The target is DNA polymerase III subunit epsilon from Aeromonadaceae.

Target sequence: MLPLKRLWLARKFADSPWRHLFEPYRGDEIIAIDTETTGLDPRRADVLTIAAVPIRGRRVLTSQRLELTLGASPKLTGDSIRIHGLRHQDLGEGSPTHEALGRLLGFIQNRPLLGYHVRFDIAILSRLTREQFGFELPNRHIELAHLYRRRQLRQNPEIDPNLDFEHMARQLKVPLLARHTAFGDALTTALMYLALAPEPTLNRR

Starting nanobody, numbered sequentially rather than by an antibody scheme: QLQLVESGGGLVQAGGSMRLSCAASRNIRYYIMGWHRQAPGKQRELVAKIDGLIPDYADSVKGRFTISRDNTKNTVYLQMNSLKVEDTAVYYCAAYSPLLEKTYWGQGTQVTVSS

Predicted starting complex, target first:
Amino acid sequence: MLPLKRLWLARKFADSPWRHLFEPYRGDEIIAIDTETTGLDPRRADVLTIAAVPIRGRRVLTSQRLELTLGASPKLTGDSIRIHGLRHQDLGEGSPTHEALGRLLGFIQNRPLLGYHVRFDIAILSRLTREQFGFELPNRHIELAHLYRRRQLRQNPEIDPNLDFEHMARQLKVPLLARHTAFGDALTTALMYLALAPEPTLNRR
Amino acid sequence: QLQLVESGGGLVQAGGSMRLSCAASRNIRYYIMGWHRQAPGKQRELVAKIDGLIPDYADSVKGRFTISRDNTKNTVYLQMNSLKVEDTAVYYCAAYSPLLEKTYWGQGTQVTVSS
Repeated sequence: MLPLKRLWLARKFADSPWRHLFEPYRGDEIIAIDTETTGLDPRRADVLTIAAVPIRGRRVLTSQRLELTLGASPKLTGDSIRIHGLRHQDLGEGSPTHEALGRLLGFIQNRPLLGYHVRFDIAILSRLTREQFGFELPNRHIELAHLYRRRQLRQNPEIDPNLDFEHMARQLKVPLLARHTAFGDALTTALMYLALAPEPTLNRR
Repeated sequence: QLQLVESGGGLVQAGGSMRLSCAASRNIRYYIMGWHRQAPGKQRELVAKIDGLIPDYADSVKGRFTISRDNTKNTVYLQMNSLKVEDTAVYYCAAYSPLLEKTYWGQGTQVTVSS
């Protein structure tokens, strides 16, 4: 989010429960986030589930996770069924979509968001929060694939690293947990992040 | 890298049916899968694509072709019914990654429709 837009939103929402979202984050936690959706186009797809898992230091706080359901599970048989998420017909305060997104905003606060293809998650969720609350997600984001690429290129600058999710997990020796669920993928993302994170700074120069 | 292997092509009489398969070497969750075709002397054209559960078709095949996926087998199918001579082409499986902004292609399978 652009600095001037963040300042404008901070002024606009100064007297609202959302004020903290636009403040700089100064803590040490990161939120691993993933969504299950009906497709990969954030302008066309609907959100089915959302998972968020805090990371503090070297720990993934799975007991403090958030899981939200906004729509029915899609069929996998190739039927051309567009699954209506609660969002499509769920406008205004007090709706299930509004309540779910309010819980999401209260949970993530202003902490950085970590994900695989995290721009997608931010784009689709920001469409929903714009519709329900009048603002896009202001959080900083961390792309897992970019962290992996940087580490691989540091070790061998002449390669073209494979950024496939399952490939990265295998290379980092991280288990693929409960695949095809938002929580399983968010947890795997968090574990890969820790596998990529630098060791304590005491020995760095 | 992601590998795509097509199968199921061959010779078929006009009015007949054929099913193409595309096996992917990795989980296809993060990819938009599709079928393209190229007839002799023509440019490669999109036939069908599937994004999650949402299919899209070229007008020339709508109502005759059906794209589907089986995520447990990392496989995408193209069911082709009511085949016409103008459907004769090499059919290519494609996988597009929005994250990588990159398209992966199979080697193609020949479909020949005889009158």

All structures and effects on binding described here are computed predictions, not laboratory measurements.

## Variant 1: L99F

Should L99F, in the binder's CDR3 loop, be considered a gain-of-binding variant?

Result: Yes, it is predicted to gain binding. Leucine rests against target Y116 and H117. Phenylalanine keeps both and reaches target E143 and A145, suggesting that its larger ring covers this surface better. Binder N27 also gains a hydrogen bond to target H180. This variant becomes the working design.

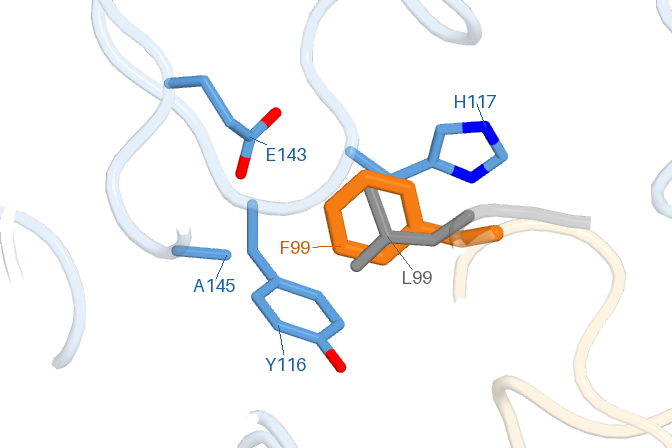
L99F beside target Y116, H117, E143 and A145, with the old side chain gray, the new one orange and target residues blue. Each close-up shows one of several predicted models, with close polar atoms joined by dashes; the description keeps to bonds found in a majority of the models.

## Variant 2: R26E

True or false: the CDR1 variant R26E binds less tightly than the working design does.

Result: False; it is predicted to bind more tightly. Arginine sits near another positive charge, target R170, whereas glutamate forms a salt bridge with it. That seems to outweigh the nearby negative charges of target D164 and E166 and the hydrogen bonds lost by binder N27 and Y30. R26E is carried forward.

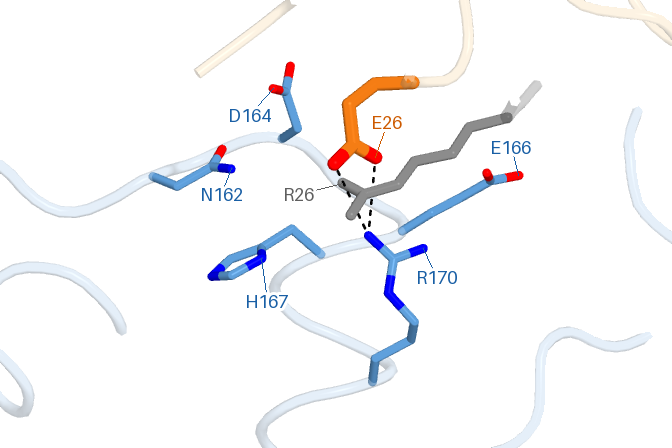
R26E among target D164, E166, H167 and R170.

## Variant 3: R29Y

In brief, what is the expected effect of R29Y, in CDR1?

Result: It is expected to diminish binding greatly. Arginine forms salt bridges with target D34 and D185 and a hydrogen bond to the backbone of target T35. Neutral tyrosine cannot pair with those charges, a plausible cause, though the variant cannot be placed reliably on the target. R29 stays.

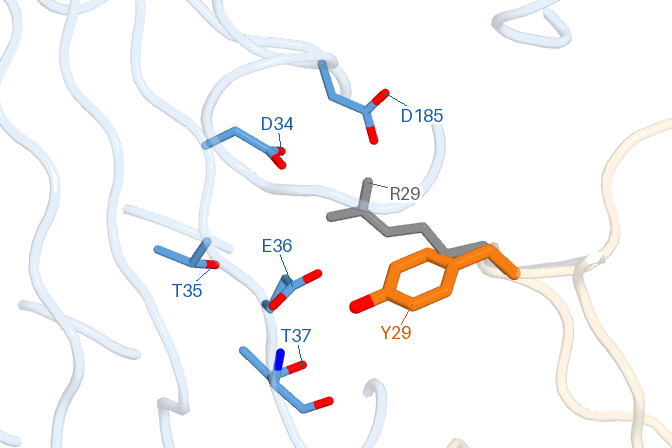
R29Y laid onto the earlier design's pose, near target D34, T35 and D185.

## Variant 4: E26Y and Y57N

What follows for target engagement from combining E26Y in CDR1 with Y57N in CDR2?

Result: Much stronger engagement is predicted. Y26 lies against target D164, E166, H167 and R170, where a neutral ring can presumably cover mixed charges without repelling any. Binder N27 and Y30 gain hydrogen bonds. Position 57 has no lasting target contact before or after, but the two replacements' contributions are not separated here. Both enter the working design.

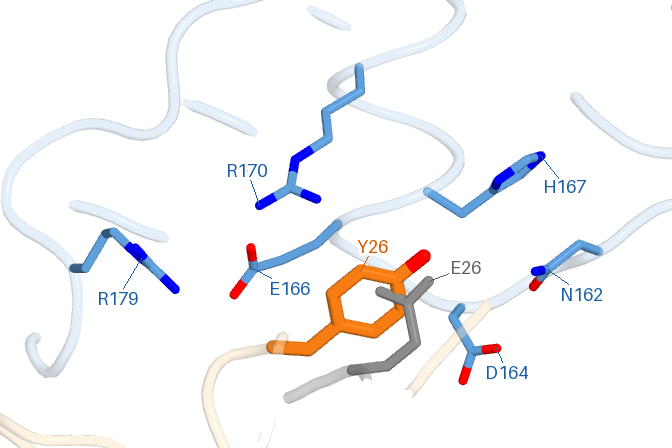
E26Y among target D164, E166, H167 and R170.

## Variant 5: Y26R

Would Y26R, which restores the starting residue, hurt the binder's grip?

Result: Yes, it would sharply weaken predicted binding. Arginine forms a salt bridge with target D164 but brings positive charge back beside target R170 and gives up the contact with target E166. Since binder N57 is still present, the tyrosine appears to matter in itself. Y26 stays.

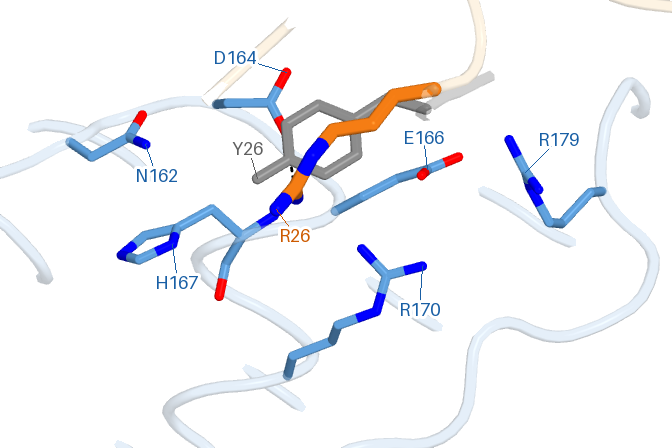
Y26R beside target D164, E166, H167 and R170.

## Variant 6: Y26K and N27S

Is the CDR1 pair Y26K and N27S likely to gain or lose affinity?

Result: It is predicted to lose a great deal. Lysine, like arginine, pairs with target D164 while sitting near positive target R170. Serine preserves the backbone hydrogen bond to target E166, but binder Y104 loses its bond to target D164. Charge repulsion may contribute, although neither replacement can be blamed alone. Neither is kept.

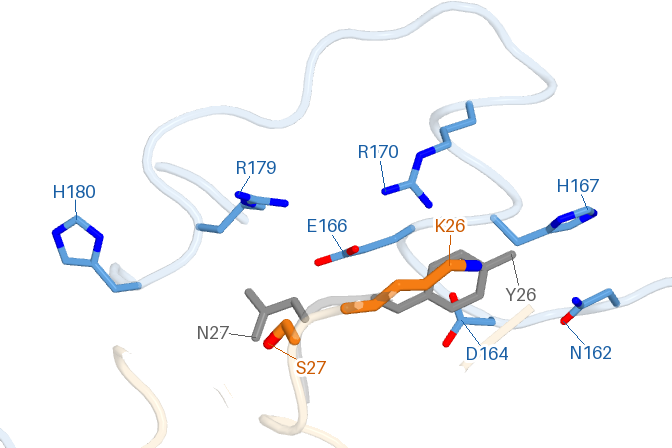
Y26K and N27S near target D164, E166, R170 and H180.

## Variant 7: R29I

Does R29I count as a gain-of-binding variant?

Result: No, modelled binding falls steeply. Isoleucine only grazes target L40, and the links to target D34, T35 and D185 disappear. Binder Y26 and Y30 lose contacts too. A short hydrophobic side chain seems a poor match for this acidic site, and the working design keeps R29.

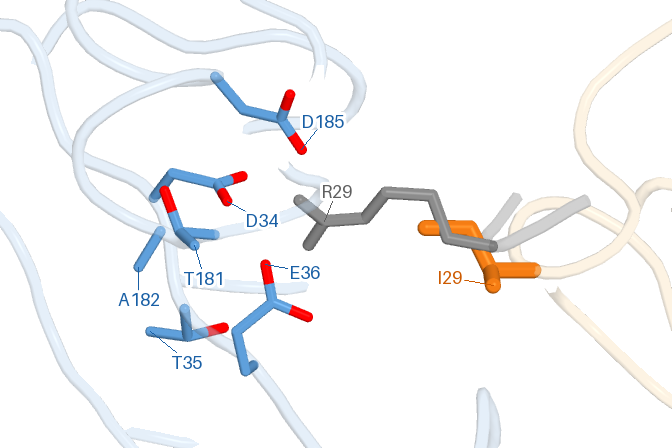
R29I with target D34, T35, E36 and D185.

## Variant 8: Y104L

True or false: the CDR3 variant Y104L binds less tightly than the working design does.

Result: True, it is predicted to bind far less tightly. Tyrosine hydrogen-bonds to target D164, whereas leucine has no hydroxyl and finds no stable contact. The binder shifts, and its Y26 leaves target D164 and H167. Y104 may therefore help hold the binder in position, and it is retained.

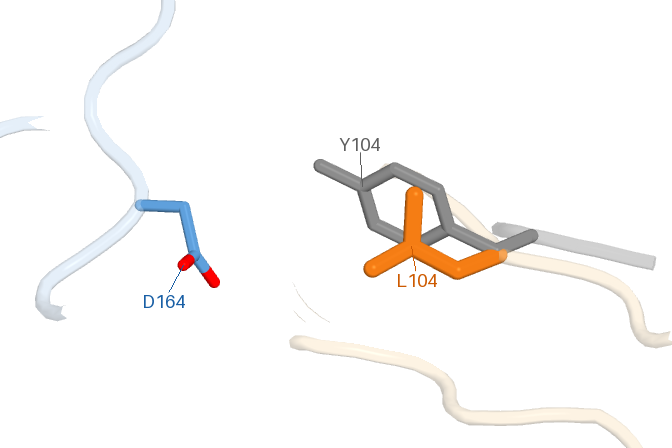
Y104L beside target D164.

## Variant 9: Y31F

What effect on binding is expected from Y31F, in CDR1?

Result: It is expected to diminish binding greatly. Phenylalanine keeps the ring but loses the hydrogen bond to target D164, merely brushing that residue and target L40. Only the hydroxyl is removed, which points to that bond as important. Y31 stays.

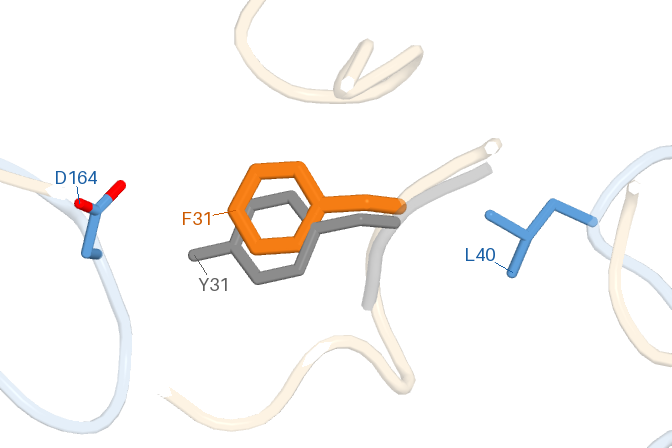
Y31F with target L40 and D164.

## Variant 10: Y31L

What consequence would Y31L have for target engagement?

Result: Much weaker engagement is predicted. Leucine lacks both the ring and the hydroxyl that bonds to target D164. No dependable binding position emerges, so the new contacts are unknown, but the outcome fits the need for a hydroxyl suggested by Y31F. The replacement is dropped.

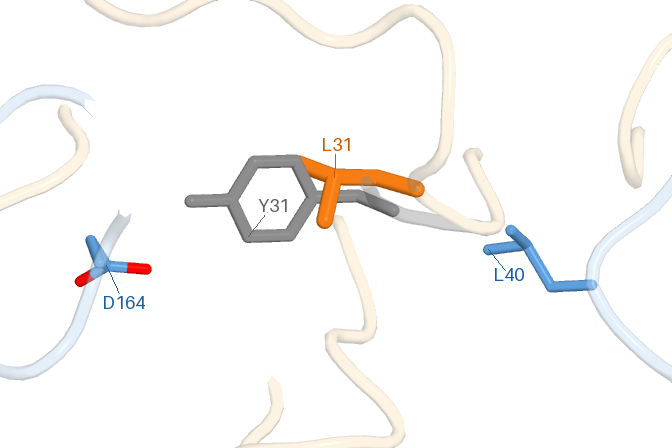
Y31L laid onto the earlier design's pose, near target L40 and D164.

## Variant 11: F99T

Would F99T, in CDR3, loosen the binder's hold on the target?

Result: Yes, computed binding weakens severely. Small, polar threonine probably cannot span target Y116, H117, E143 and A145 as phenylalanine does, though the variant's placement is too uncertain to confirm this. Together with L99F, it suggests that this position rewards a large hydrophobic surface. F99 stays.

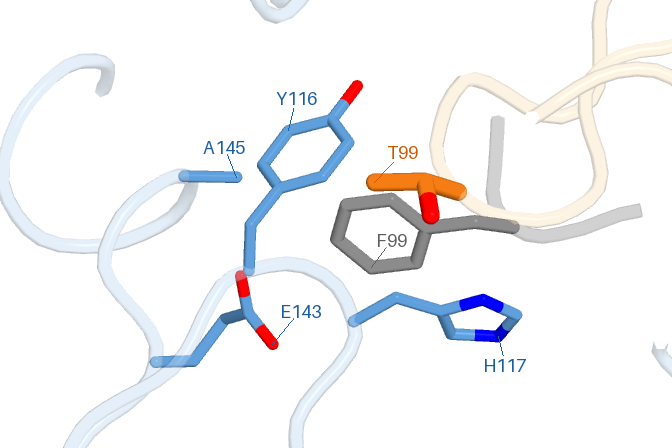
F99T beside target Y116, H117, E143 and A145.

## Variant 12: I32Y

Is affinity likely to rise or fall with I32Y, in CDR1?

Result: It is predicted to fall a long way. Tyrosine presses against target L40, which isoleucine hardly reaches. However, the binder moves, and its Y26 trades target D164, H167 and R170 for target F165 and L176. The extra bulk seems to buy one contact at the expense of a better overall fit. I32 stays.

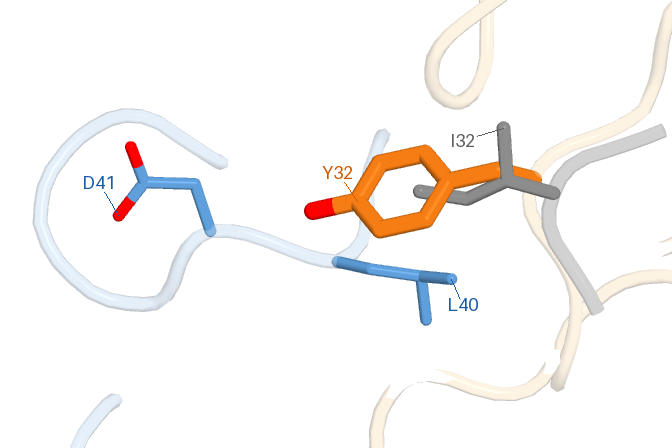
I32Y next to target L40 and D41.

## Variant 13: N27H

Should N27H, in CDR1, be classed as a gain of binding?

Result: No, it is predicted to lose binding. The backbone hydrogen bond to target E166 gives way to contact with target H180 and a hydrogen bond to target D185. The binder shifts, and its Y26 again leaves target D164, H167 and R170, which may cost more than histidine gains. N27 is retained.

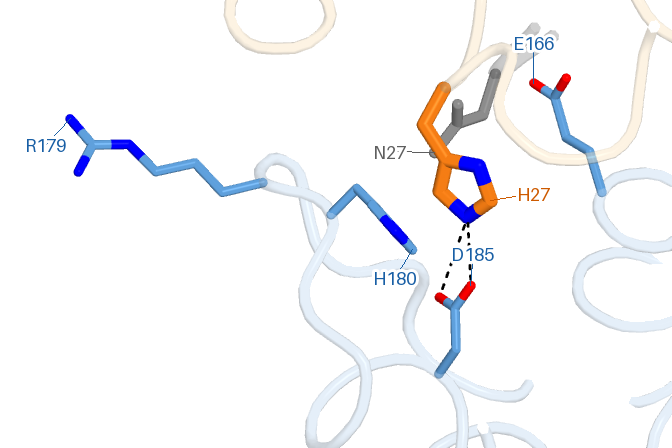
N27H among target E166, R179, H180 and D185.

## Variant 14: Y30R

True or false: with Y30R in CDR1, the binder holds the target less tightly.

Result: True, modelled binding is weaker. Tyrosine nestles against target Y116 and F165 and hydrogen-bonds to target D185. Arginine instead makes salt bridges with target D34 and D121 and bonds to the target T35 backbone. These apparently fail to repay the loss of the ring's contacts and of several made by binder Y26. Y30 stays.

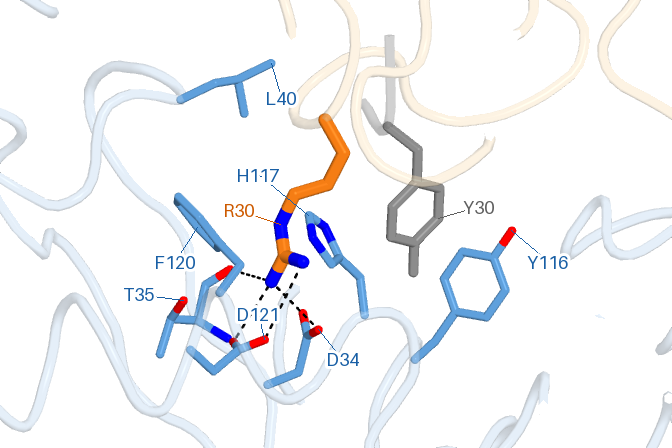
Y30R near target D34, T35, Y116, F120 and D121.

## Variant 15: Y31H and L53Y

In short, what is the expected effect of Y31H in CDR1 together with L53Y in CDR2?

Result: They are expected to diminish binding. Y53 keeps the backbone hydrogen bond with target T38 and adds contact with target L48 and P74. H31 loses the bond to target D164, and binder Y26 parts from target H167 and R170. The lost bond echoes the other Y31 variants, but the effect of L53Y alone is unknown. Neither is kept.

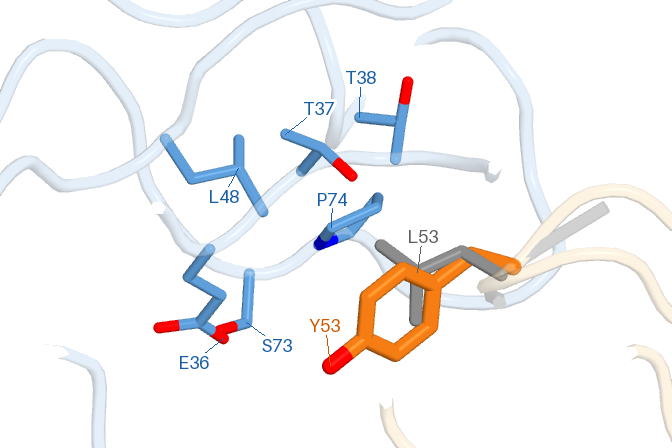
L53Y beside target T38, L48 and P74.

## Variant 16: R29K and D51E

How would R29K in CDR1, combined with D51E in CDR2, affect target engagement?

Result: Weaker engagement is predicted. Lysine preserves the salt bridges to target D34 and D185 and adds target E36. Glutamate keeps the contacts with target G39 and L40 and adds a bond to the target D41 backbone. These local contacts do not explain the decline, although binder N71 and Y104 lose hydrogen bonds elsewhere. Neither replacement is tested alone, and neither is kept.

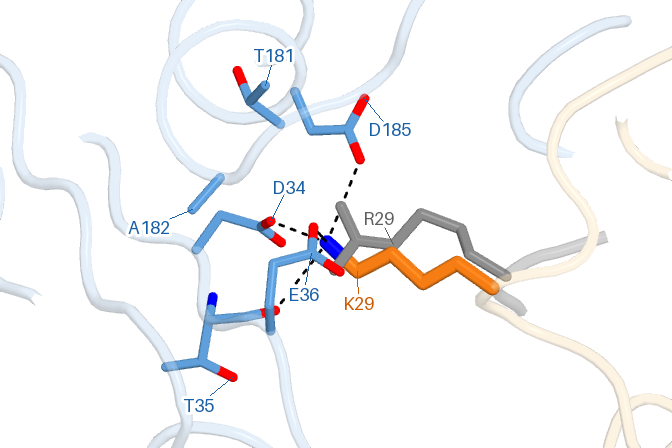
R29K with target D34, T35, E36 and D185.

## The final design

The best design is variant 4, which differs from the start by R26Y, Y57N and L99F. It is predicted to bind far better than the starting nanobody, with a confidently modelled interface.

Final sequence: QLQLVESGGGLVQAGGSMRLSCAASYNIRYYIMGWHRQAPGKQRELVAKIDGLIPDNADSVKGRFTISRDNTKNTVYLQMNSLKVEDTAVYYCAAYSPFLEKTYWGQGTQVTVSS

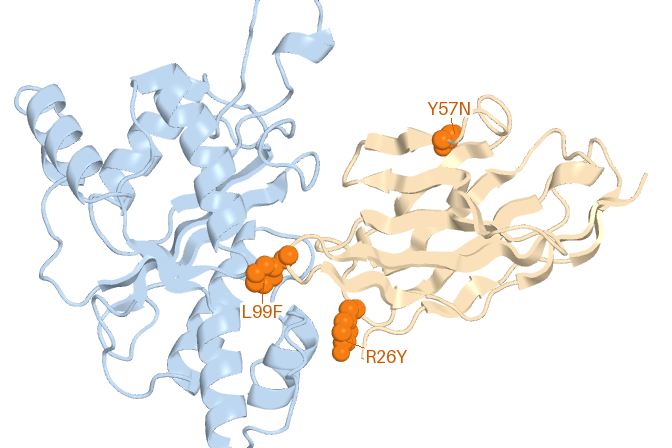
The final complex, with the target pale blue, the binder pale orange and the side chains changed by R26Y, Y57N and L99F as orange spheres.

## What does this target want from a binder?

The predictions favor arginine at binder position 29, facing acidic target D34 and D185, and aromatic rings at several other positions. Tyrosine at 26 suits the mixed charges of target D164, E166 and R170, while phenylalanine at 99 covers the surface around target Y116 and H117. Tyrosines are also favored at binder positions 31 and 104, which hydrogen-bond to target D164, and at 30, which bonds to target D185. Binder D51 and L53 hold the backbone of the target loop from T38 to L40, though their side-chain preferences remain unsettled.

The predictions argue against positive charge at binder positions 26 and 30, neutral residues at 29, a small polar residue at 99, and giving up the tyrosine at 31 or 104. They also discourage larger rings at 27 and 32, where new local contacts come with a shifted binder and weaker modelled binding.